# Mutations in a nanobody designed against a plastocyanin-like protein

The starting design was a nanobody whose CDR3 loop lay along a strand of its target, a plastocyanin-like domain-containing protein from a Chloroflexota bacterium. All structures and outcomes were computed, and none was tested experimentally.

Target sequence, possibly a single domain: MSLHDSDPVFPAWIDVGTGATVRWTNYGSAPQILRSGTPERPRPFFTAWIPPDASFSYTFTRTGTFEFFLQAHPEVQGKVTIR

Starting nanobody: QVQLVESGGGSVQAGGSLRLSCAASGSVYTIGRTGWYRQAPGKQRELVAAISSGGRTKYADFVKGRFTISRDNAKNTVYLQMNSLKPEDTAVYYCKAEPLITVEDGDDNGYWGQGTQVTVSS

Backbone model:
């Protein structure tokens, strides 16, 4: 995973149980839009505007692998695996 | 899991300088921000400076340009250069690594070092 000076970096994997609440934090200097899915196939599970120093939380209630990406930086992608 | 080792603390006269180091190991690529906090006896722990994985910095107002936080990605190490030190800067300095993505469970999900003492004499 590459780091970029001005942008937040998300890990590729996180592995948690059902019912877990996952929090994404924007440590960058610009607002970000976090979307579920991939840039090629966005999904409707969440879309969140996250200003600098703010967080977005989402509670997963089903098993599976859920992808996410930053709309302004679609190369920044990751996955949450819910078991 | 992330482990942090602080070093560089010590005793100096007012006006002196120290450089603190915070070396991270383990799952270091998961770190979104690394910061320095300090705690003087009888006081609450307070932020001094923080640097994001992308290089964005923040400083507490009391720093007033005296301290500089920086990052060496090759060594997974964050530094705090402290210049023009004052007796008021005397405290235990703690490094904290905060993940980009966390699981909320009511606990602080950051990783803390054990602290390094900084003592500034008049």
């Amino acid at each position: 995973m590459s780091l970029h000076d001005s942008d937040p970096v998300f890990p590729a994997w996180i592995d948690v149980g059902t019912g877990a609440t996952v929090r994404w934090t924007n440590y960058g200097s610009a607002p970000q839009i976090l979307r579920s899915g991939t840039p090629e196939r966005p999904r409707p599970f969440f879309t969140a505007w996250i200003p600098p120093d703010a967080s977005f939380s989402y509670t997963f209630t089903r098993t599976g692998t859920f992808e996410f990406f930053l709309q302004a930086h679609p190369e920044v992608q990751g996955k949450v695996t819910i078991r | 899991q992330v482990q942090l080792v602080e070093s560089g603390g010590g005793s100096v006269q007012a006006g002196g300088s120290l450089r603190l180091s915070c070396a991270a190991s383990g799952s270091v690529y998961t770190i979104g921000r690394t910061g320095w906090y300090r705690q003087a006896p009888g006081k609450q722990r307070e932020l001094v400076a923080a640097i994001s994985s992308g290089g964005r910095t923040k400083y507490a107002d009391f720093v007033k340009g005296r301290f500089t936080i920086s990052r060496d990605n090759a060594k997974n190490t964050v530094y705090l250069q402290m210049n023009s030190l004052k007796p008021e800067d005397t405290a235990v300095y703690y490094c904290k690594a905060e993940p980009l993505i966390t699981v909320e469970d009511g606990d602080d999900n950051g990783y803390w070092g054990q602290g390094t003492q900084v003592t500034v004499s008049s």

Numbering is sequential along each chain, and residues belong to the nanobody unless marked as the target's. Leu100, Thr102 and Glu104 formed backbone hydrogen bonds with target Thr25, Arg23 and Thr21. Between them, Ile101 nestled among target Phe10, Pro11, Ile14, Trp24 and Phe68, and Val103 met target Val16. Arg33 of CDR1 and Ser52 of CDR2 touched target Tyr27, while Arg56 and Lys58 formed salt bridges with target Asp53.

## Y29F, S52N, S53P and V103L

Tyr29, Ser52 and Val103 had contacted target Pro11, Tyr27 and Val16, respectively, while Ser53 grazed the surface. Predicted affinity fell sharply, and the variant could not be placed reliably. Proline may have strained CDR2, or leucine crowded target Val16.

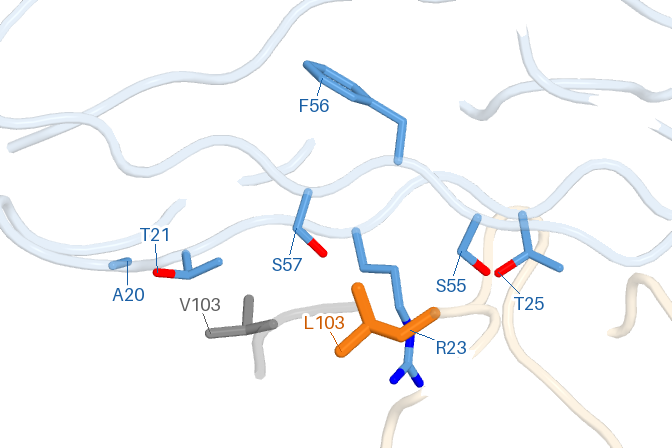
V103L overlaid on the parent pose near target Thr21 and Arg23, with the old side chain gray, the new one orange and target residues blue. Dashes in these pictures mark polar contacts in a single prediction; the discussion ignores those that don't recur across predictions.

## S52D, T102I and E104D

Ser52 had touched target Tyr27, while target Arg23 made a hydrogen bond with Thr102 and a salt bridge with Glu104. This variant ranked far worse, with an uncertain pose. Isoleucine's lack of a hydroxyl and aspartate's shorter reach may have compromised the arginine contacts.

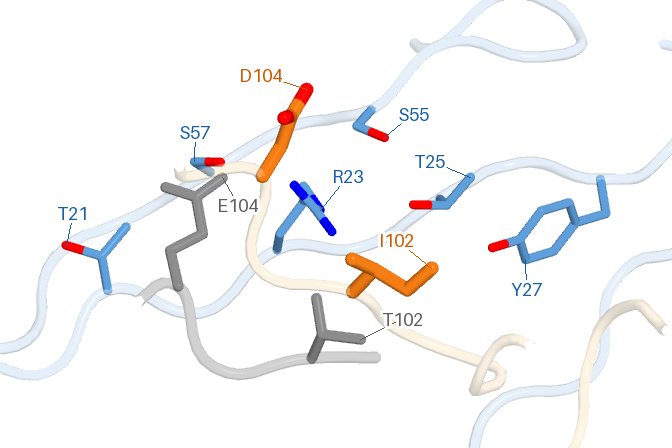
E104D and T102I overlaid on the parent pose near target Thr21 and Arg23.

## I101L, T102G and V103S

Ile101 and Val103 had covered hydrophobic surface, flanking Thr102 and its bonds to target Arg23. Predicted binding was much weaker, and no dependable pose emerged. Flexible glycine and polar serine plausibly loosened this strand.

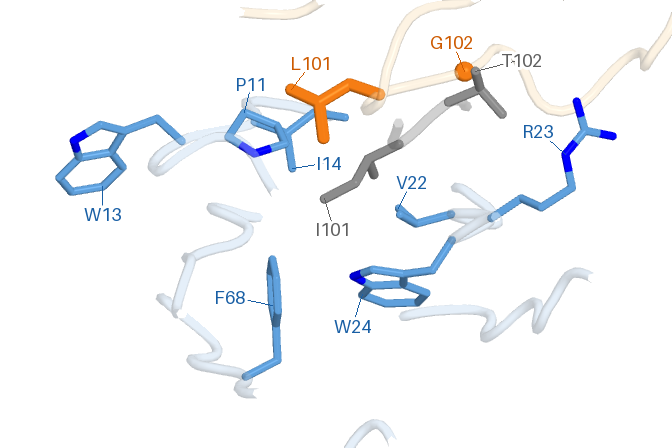
I101L and T102G overlaid on the parent pose near target Arg23 and Trp24.

## S52N, G55Q, K58N and N109Q

Ser52 had met target Tyr27 and Lys58 target Asp53; Gly55 and Asn109 made little or no contact. Together the mutations were predicted to be harmless, but were not retained. In a different pose, Asn52 hydrogen-bonded to target Asp53, perhaps offsetting the lost lysine salt bridge.

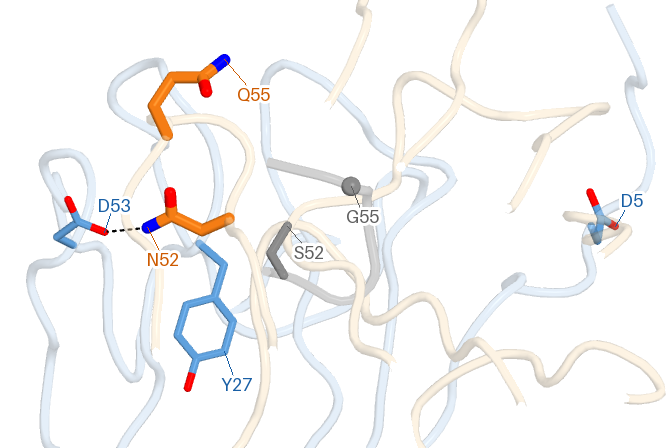
S52N and G55Q with target Asp5, Tyr27 and Asp53.

## T30V, G32P and T102E

Thr30 had rested on target Pro11, Gly32 had brushed target Tyr27, and Thr102 had bonded to target Arg23. The mutations were expected to reduce affinity greatly. The pose shifted, Val30 bonded to the backbone of target Pro8 and Phe10, and Glu102 formed a salt bridge with target Arg23. Lost packing by Tyr29, Arg56 and Leu100 may have outweighed these gains.

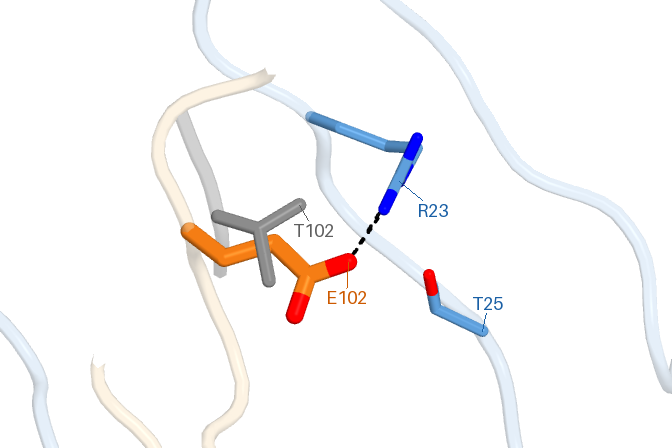
T102E with target Arg23 and Thr25.

## S52I, G55Y and I101M

Ser52 had touched target Tyr27, Gly55 had no steady partner, and Ile101 had occupied the hydrophobic patch around target Trp24. Predicted affinity dropped steeply, leaving the pose unresolved. Flexible methionine may have fitted less snugly than branched isoleucine.

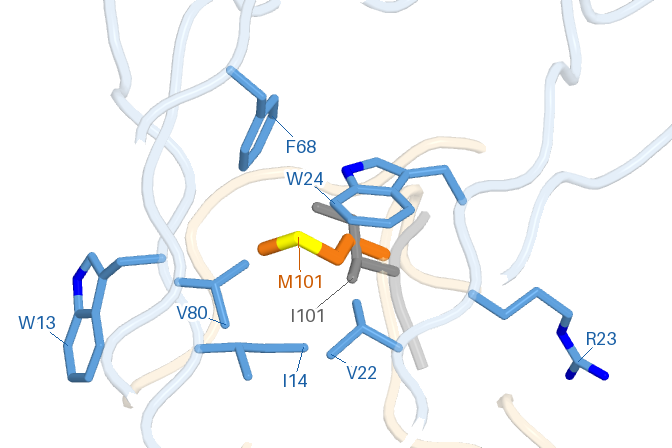
I101M with target Ile14, Trp24 and Phe68.

## L100Q, I101Y and T102W

Leu100 had lain against target Val9, Phe10 and Pro11, Ile101 in the patch, and Thr102 beside target Arg23. The variant ranked much worse. Backbone pairing survived a shift in pose, and both new aromatics contacted target Trp13. Neither Gln100 nor Tyr101 kept the packing against target Phe10 and Pro11, a possible cause.

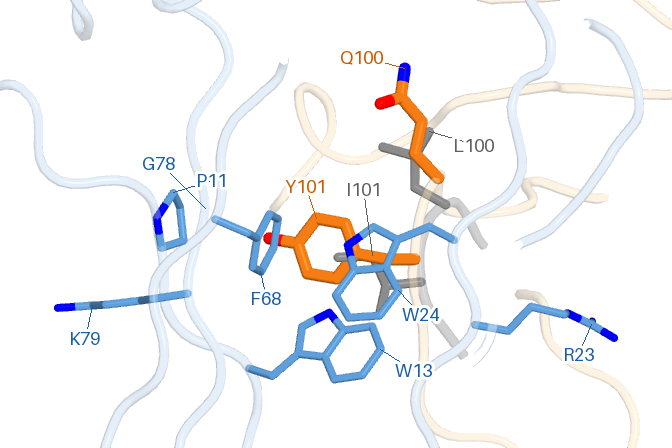
I101Y and L100Q with target Pro11, Trp13 and Trp24.

## L100V, I101Q and V103M

Leu100, Ile101 and Val103 had all made nonpolar contacts. Replacing them was predicted to be very harmful, and no reliable interface remained. Polar glutamine probably suited the hydrophobic patch poorly, although its effect was not isolated.

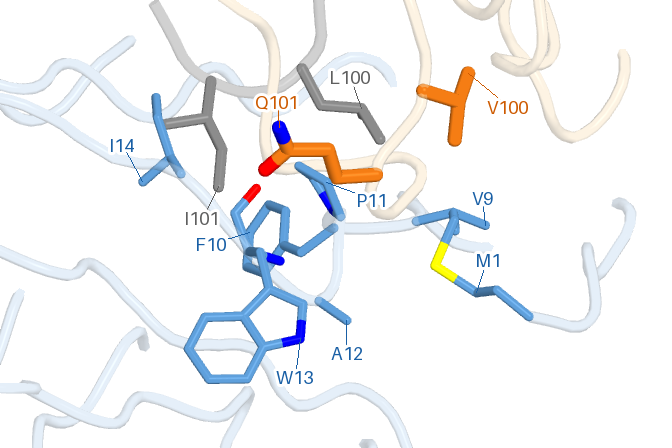
L100V and I101Q overlaid on the parent pose near target Phe10 and Pro11.

## G54N, I101Y and V103S

Gly54 had skimmed the target's N-terminal loop, Ile101 had filled the patch, and Val103 had covered target Val16. Predicted binding weakened greatly, and placement was uncertain. Tyrosine may have been too bulky and serine too polar.

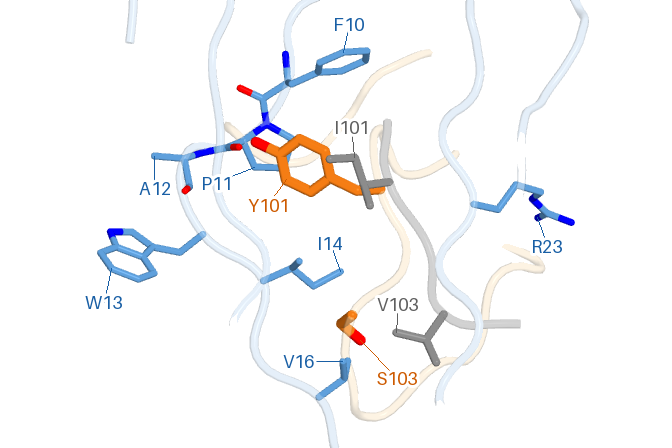
I101Y and V103S overlaid on the parent pose near target Ile14 and Val16.

## V28I, Y29S and L100A

Val28 had no steady contact, Tyr29 had touched target Pro11, and Leu100 had spanned target Val9 to Pro11. Predicted affinity rose, and this variant became the parent sequence. Ala100 kept the backbone bond to target Thr25 and touched target Met1, while Ile28 and Ser29 made no lasting contact. Smaller side chains at 29 and 100 may have eased crowding near target Pro11.

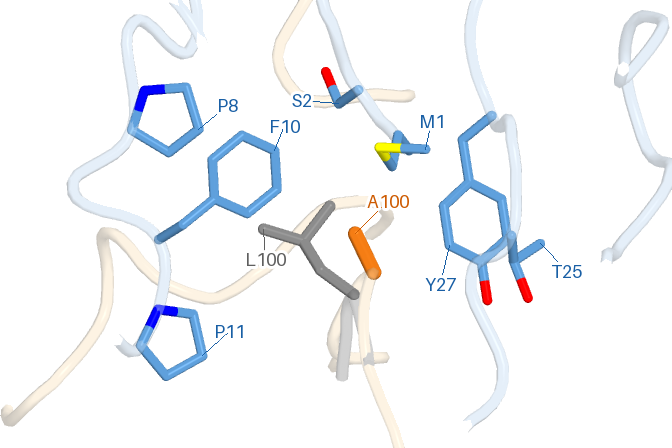
L100A with target Met1, Pro11 and Thr25.

## T30S, S52T and P99N

In the new parent sequence, Thr30 had no steady partner, Ser52 lay against target Tyr27, and Pro99 grazed it. The variant ranked worse. Ser30 reached target Phe10 and Gly54 gained a backbone bond to target Tyr27, but Arg56 lost packing against target Gly28 and Ser29, and Ala100 left target Met1. These exchanges did not clearly explain the decline.

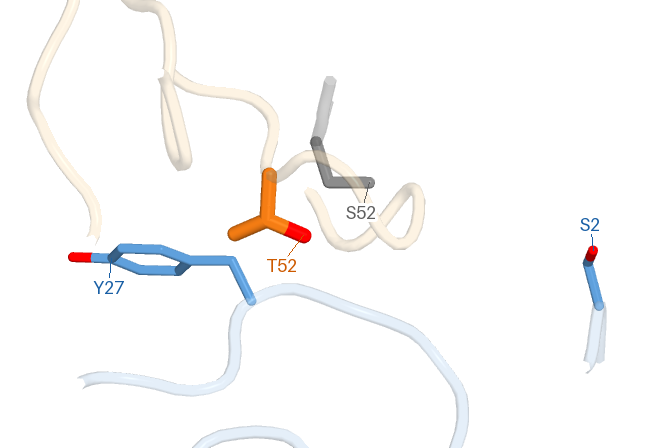
S52T with target Ser2 and Tyr27.

## T30S, S52T and D107A

Of the replaced residues, only Ser52 had a steady contact, with target Tyr27. Predicted affinity was essentially unchanged, and the parent sequence stood. Thr52, Ser53 and Gly54 hydrogen-bonded to that tyrosine's backbone, possibly balancing reduced packing by Arg56.

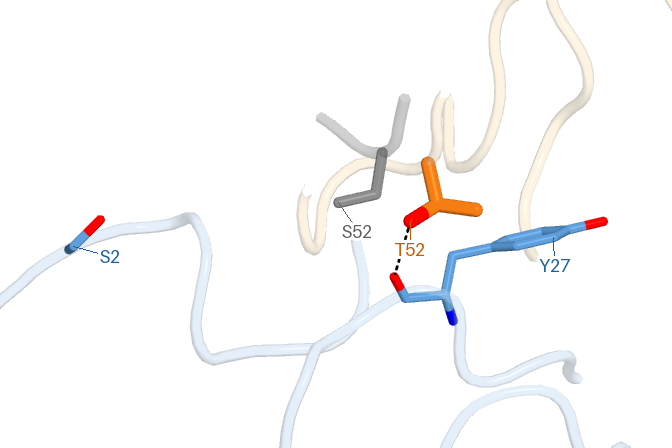
S52T beside target Ser2 and Tyr27.

## T30S, S52T and G110Y

The same CDR1 and CDR2 mutations accompanied a change at Gly110, which had no steady contact. This variant ranked about level with the parent sequence and was not kept. Tyr110 found no partner, and bonds from Thr52 and Gly54 to target Tyr27 again seemed to offset lost Arg56 packing.

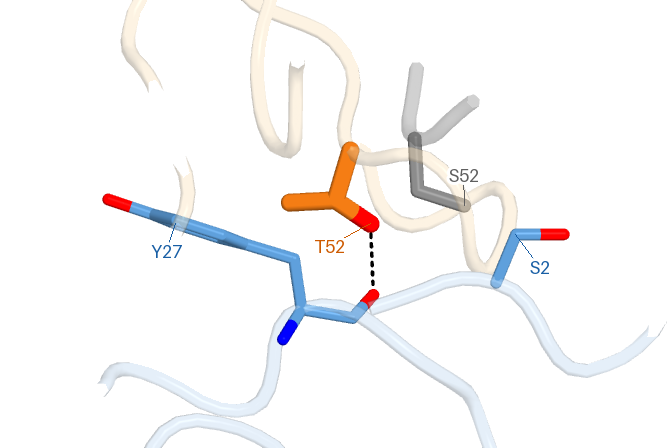
S52T near target Ser2 and Tyr27.

## S29D, S53D and G54D

Ser29 had no steady contact, while Ser53 had hydrogen-bonded to target Ser2 and Gly54 had brushed it. Predicted binding was far weaker, without a trustworthy pose. The added negative charges may have been repelled by target Asp5 and Asp7.

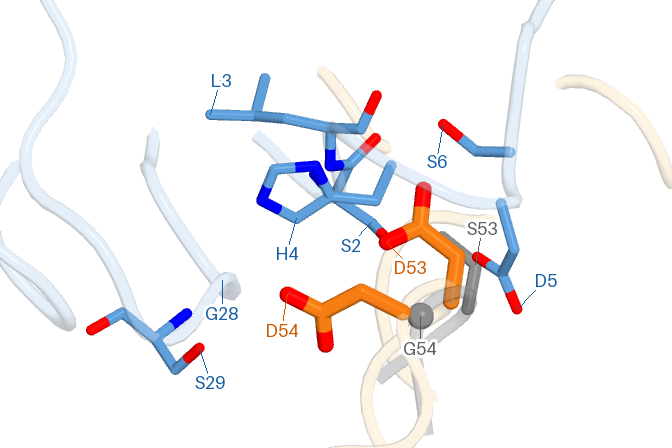
S53D and G54D overlaid on the parent pose near target Ser2 and Asp5.

## G32L, R56M, A100M and V103F

Gly32 had grazed target Tyr27, Arg56 had paired with target Asp53, and Ala100 and Val103 had touched target Met1 and Val16. The set was expected to reduce affinity severely, and its contacts were uncertain. Methionine could not preserve the salt bridge, and added bulk may have obstructed CDR3.

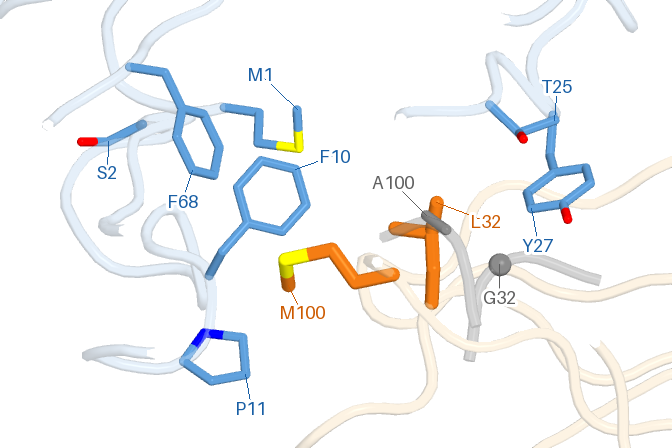
A100M and G32L with target Met1, Thr25 and Tyr27.

## R56K, E98F, A100W and T102E

Arg56 had bonded to target Gly28 and Asp53, Glu98 had skimmed target Tyr27, and Ala100 and Thr102 had paired with the target strand. The variant ranked far worse and lacked a well-defined pose. Tryptophan may have been too large to permit that pairing.

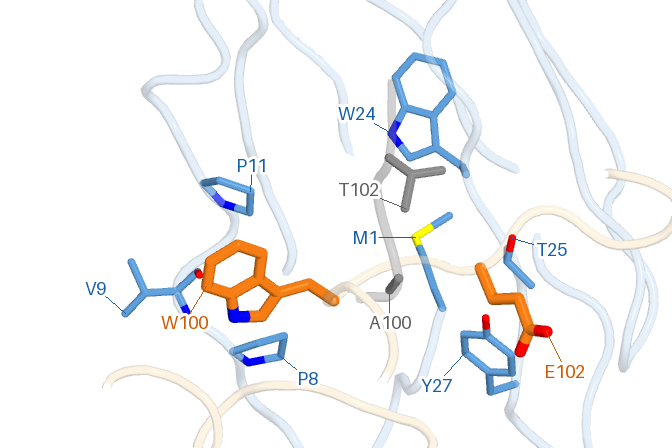
A100W and T102E overlaid on the parent pose near target Pro11 and Thr25.

## G32A, S53L, A100G and G110R

Ser53 had bonded to target Ser2 and Ala100 had touched target Met1; the glycines made little or no contact. Predicted affinity fell. Ala32 and Glu98 engaged target Tyr27, but Leu53 lost the hydrogen bond and Gly100 kept only its backbone pairing. Those losses, or a more flexible CDR3, may have been responsible.

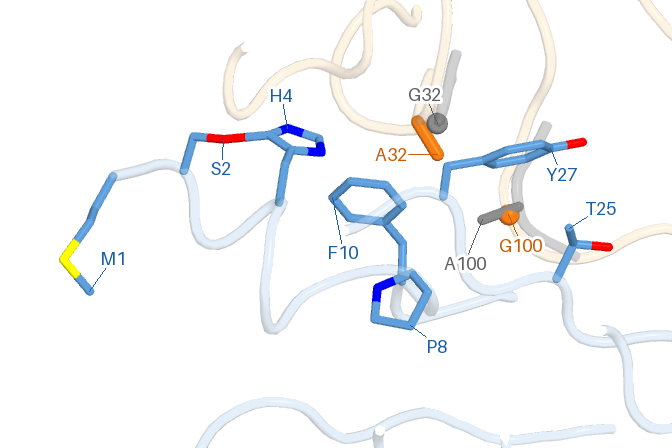
A100G and G32A with target Met1, Thr25 and Tyr27.

## T30S, S52T, P99N and G110Y

Ser52 and, faintly, Pro99 had contacted target Tyr27, while Thr30 and Gly110 had no steady partners. The combination was expected to enhance affinity and became the parent sequence. In a shifted pose, Ser30 met target Pro11, and Thr52, Ser53 and Gly54 bonded to the backbone of target Tyr27, although Arg56 and Glu104 lost some packing. Every mutation had appeared before in variants that brought no gain, suggesting that they acted jointly. Asn99 and Tyr110 had little or no contact and may have influenced loop shape.

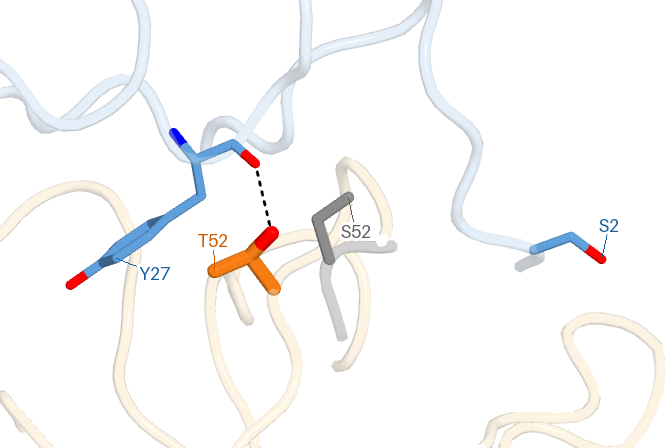
S52T alongside target Ser2 and Tyr27.

## S30T, G32S, R33G and T102I

Ser30 had touched target Pro11, Arg33 and, lightly, Gly32 had met target Tyr27, and Thr102 had paired with target Arg23. The mutations were predicted to be strongly harmful and were discarded. The pose was unreliable, but removing the arginine side chain may have left the tyrosine unsupported.

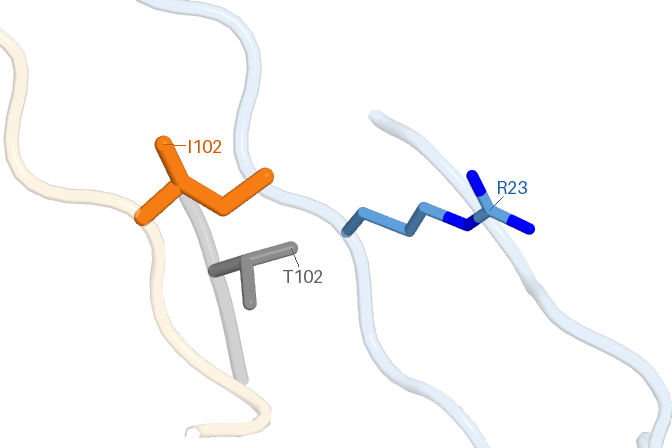
T102I overlaid on the parent pose beside target Arg23.

## The final design and the target's preferences

The best design carried V28I, Y29S, T30S, S52T, P99N, L100A and G110Y. It ranked far better than the starting nanobody, with a confidently predicted interface.

Final sequence: QVQLVESGGGSVQAGGSLRLSCAASGSISSIGRTGWYRQAPGKQRELVAAITSGGRTKYADFVKGRFTISRDNAKNTVYLQMNSLKPEDTAVYYCKAENAITVEDGDDNYYWGQGTQVTVSS

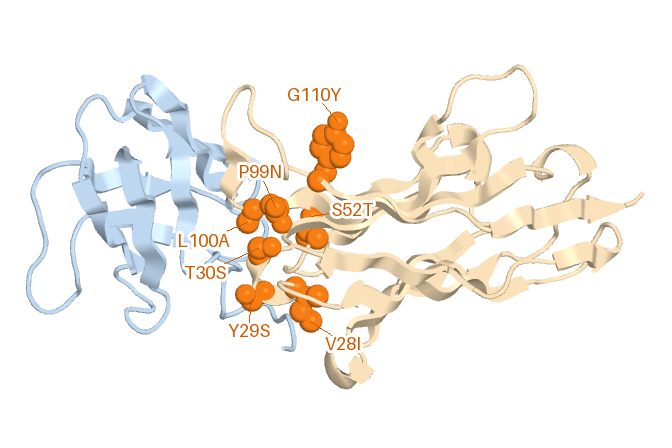
The final complex, with the target pale blue, the nanobody pale orange and mutated side chains as orange spheres.

The predictions favored a CDR3 strand whose backbone at 100, 102 and 104 paired with target Thr25, Arg23 and Thr21. Its preferred side chains were a small alanine at 100, threonine at 102, and branched hydrophobic residues at 101 and 103: isoleucine for the patch around target Trp24 and valine for target Val16. They also favored Ser30 against target Pro11, Arg33 against target Tyr27, small hydrogen-bonding residues at 52 to 54 along that tyrosine's backbone, and a positive Arg56 opposite target Asp53.

The predictions disfavored clustered acidic residues in CDR2, glycine or bulky replacements for Ala100, and loss of Arg33 or Arg56. Every variant that altered Ile101, Thr102 or Val103 ranked far worse. Because mutations always came in groups, these preferences for individual positions remained inferences.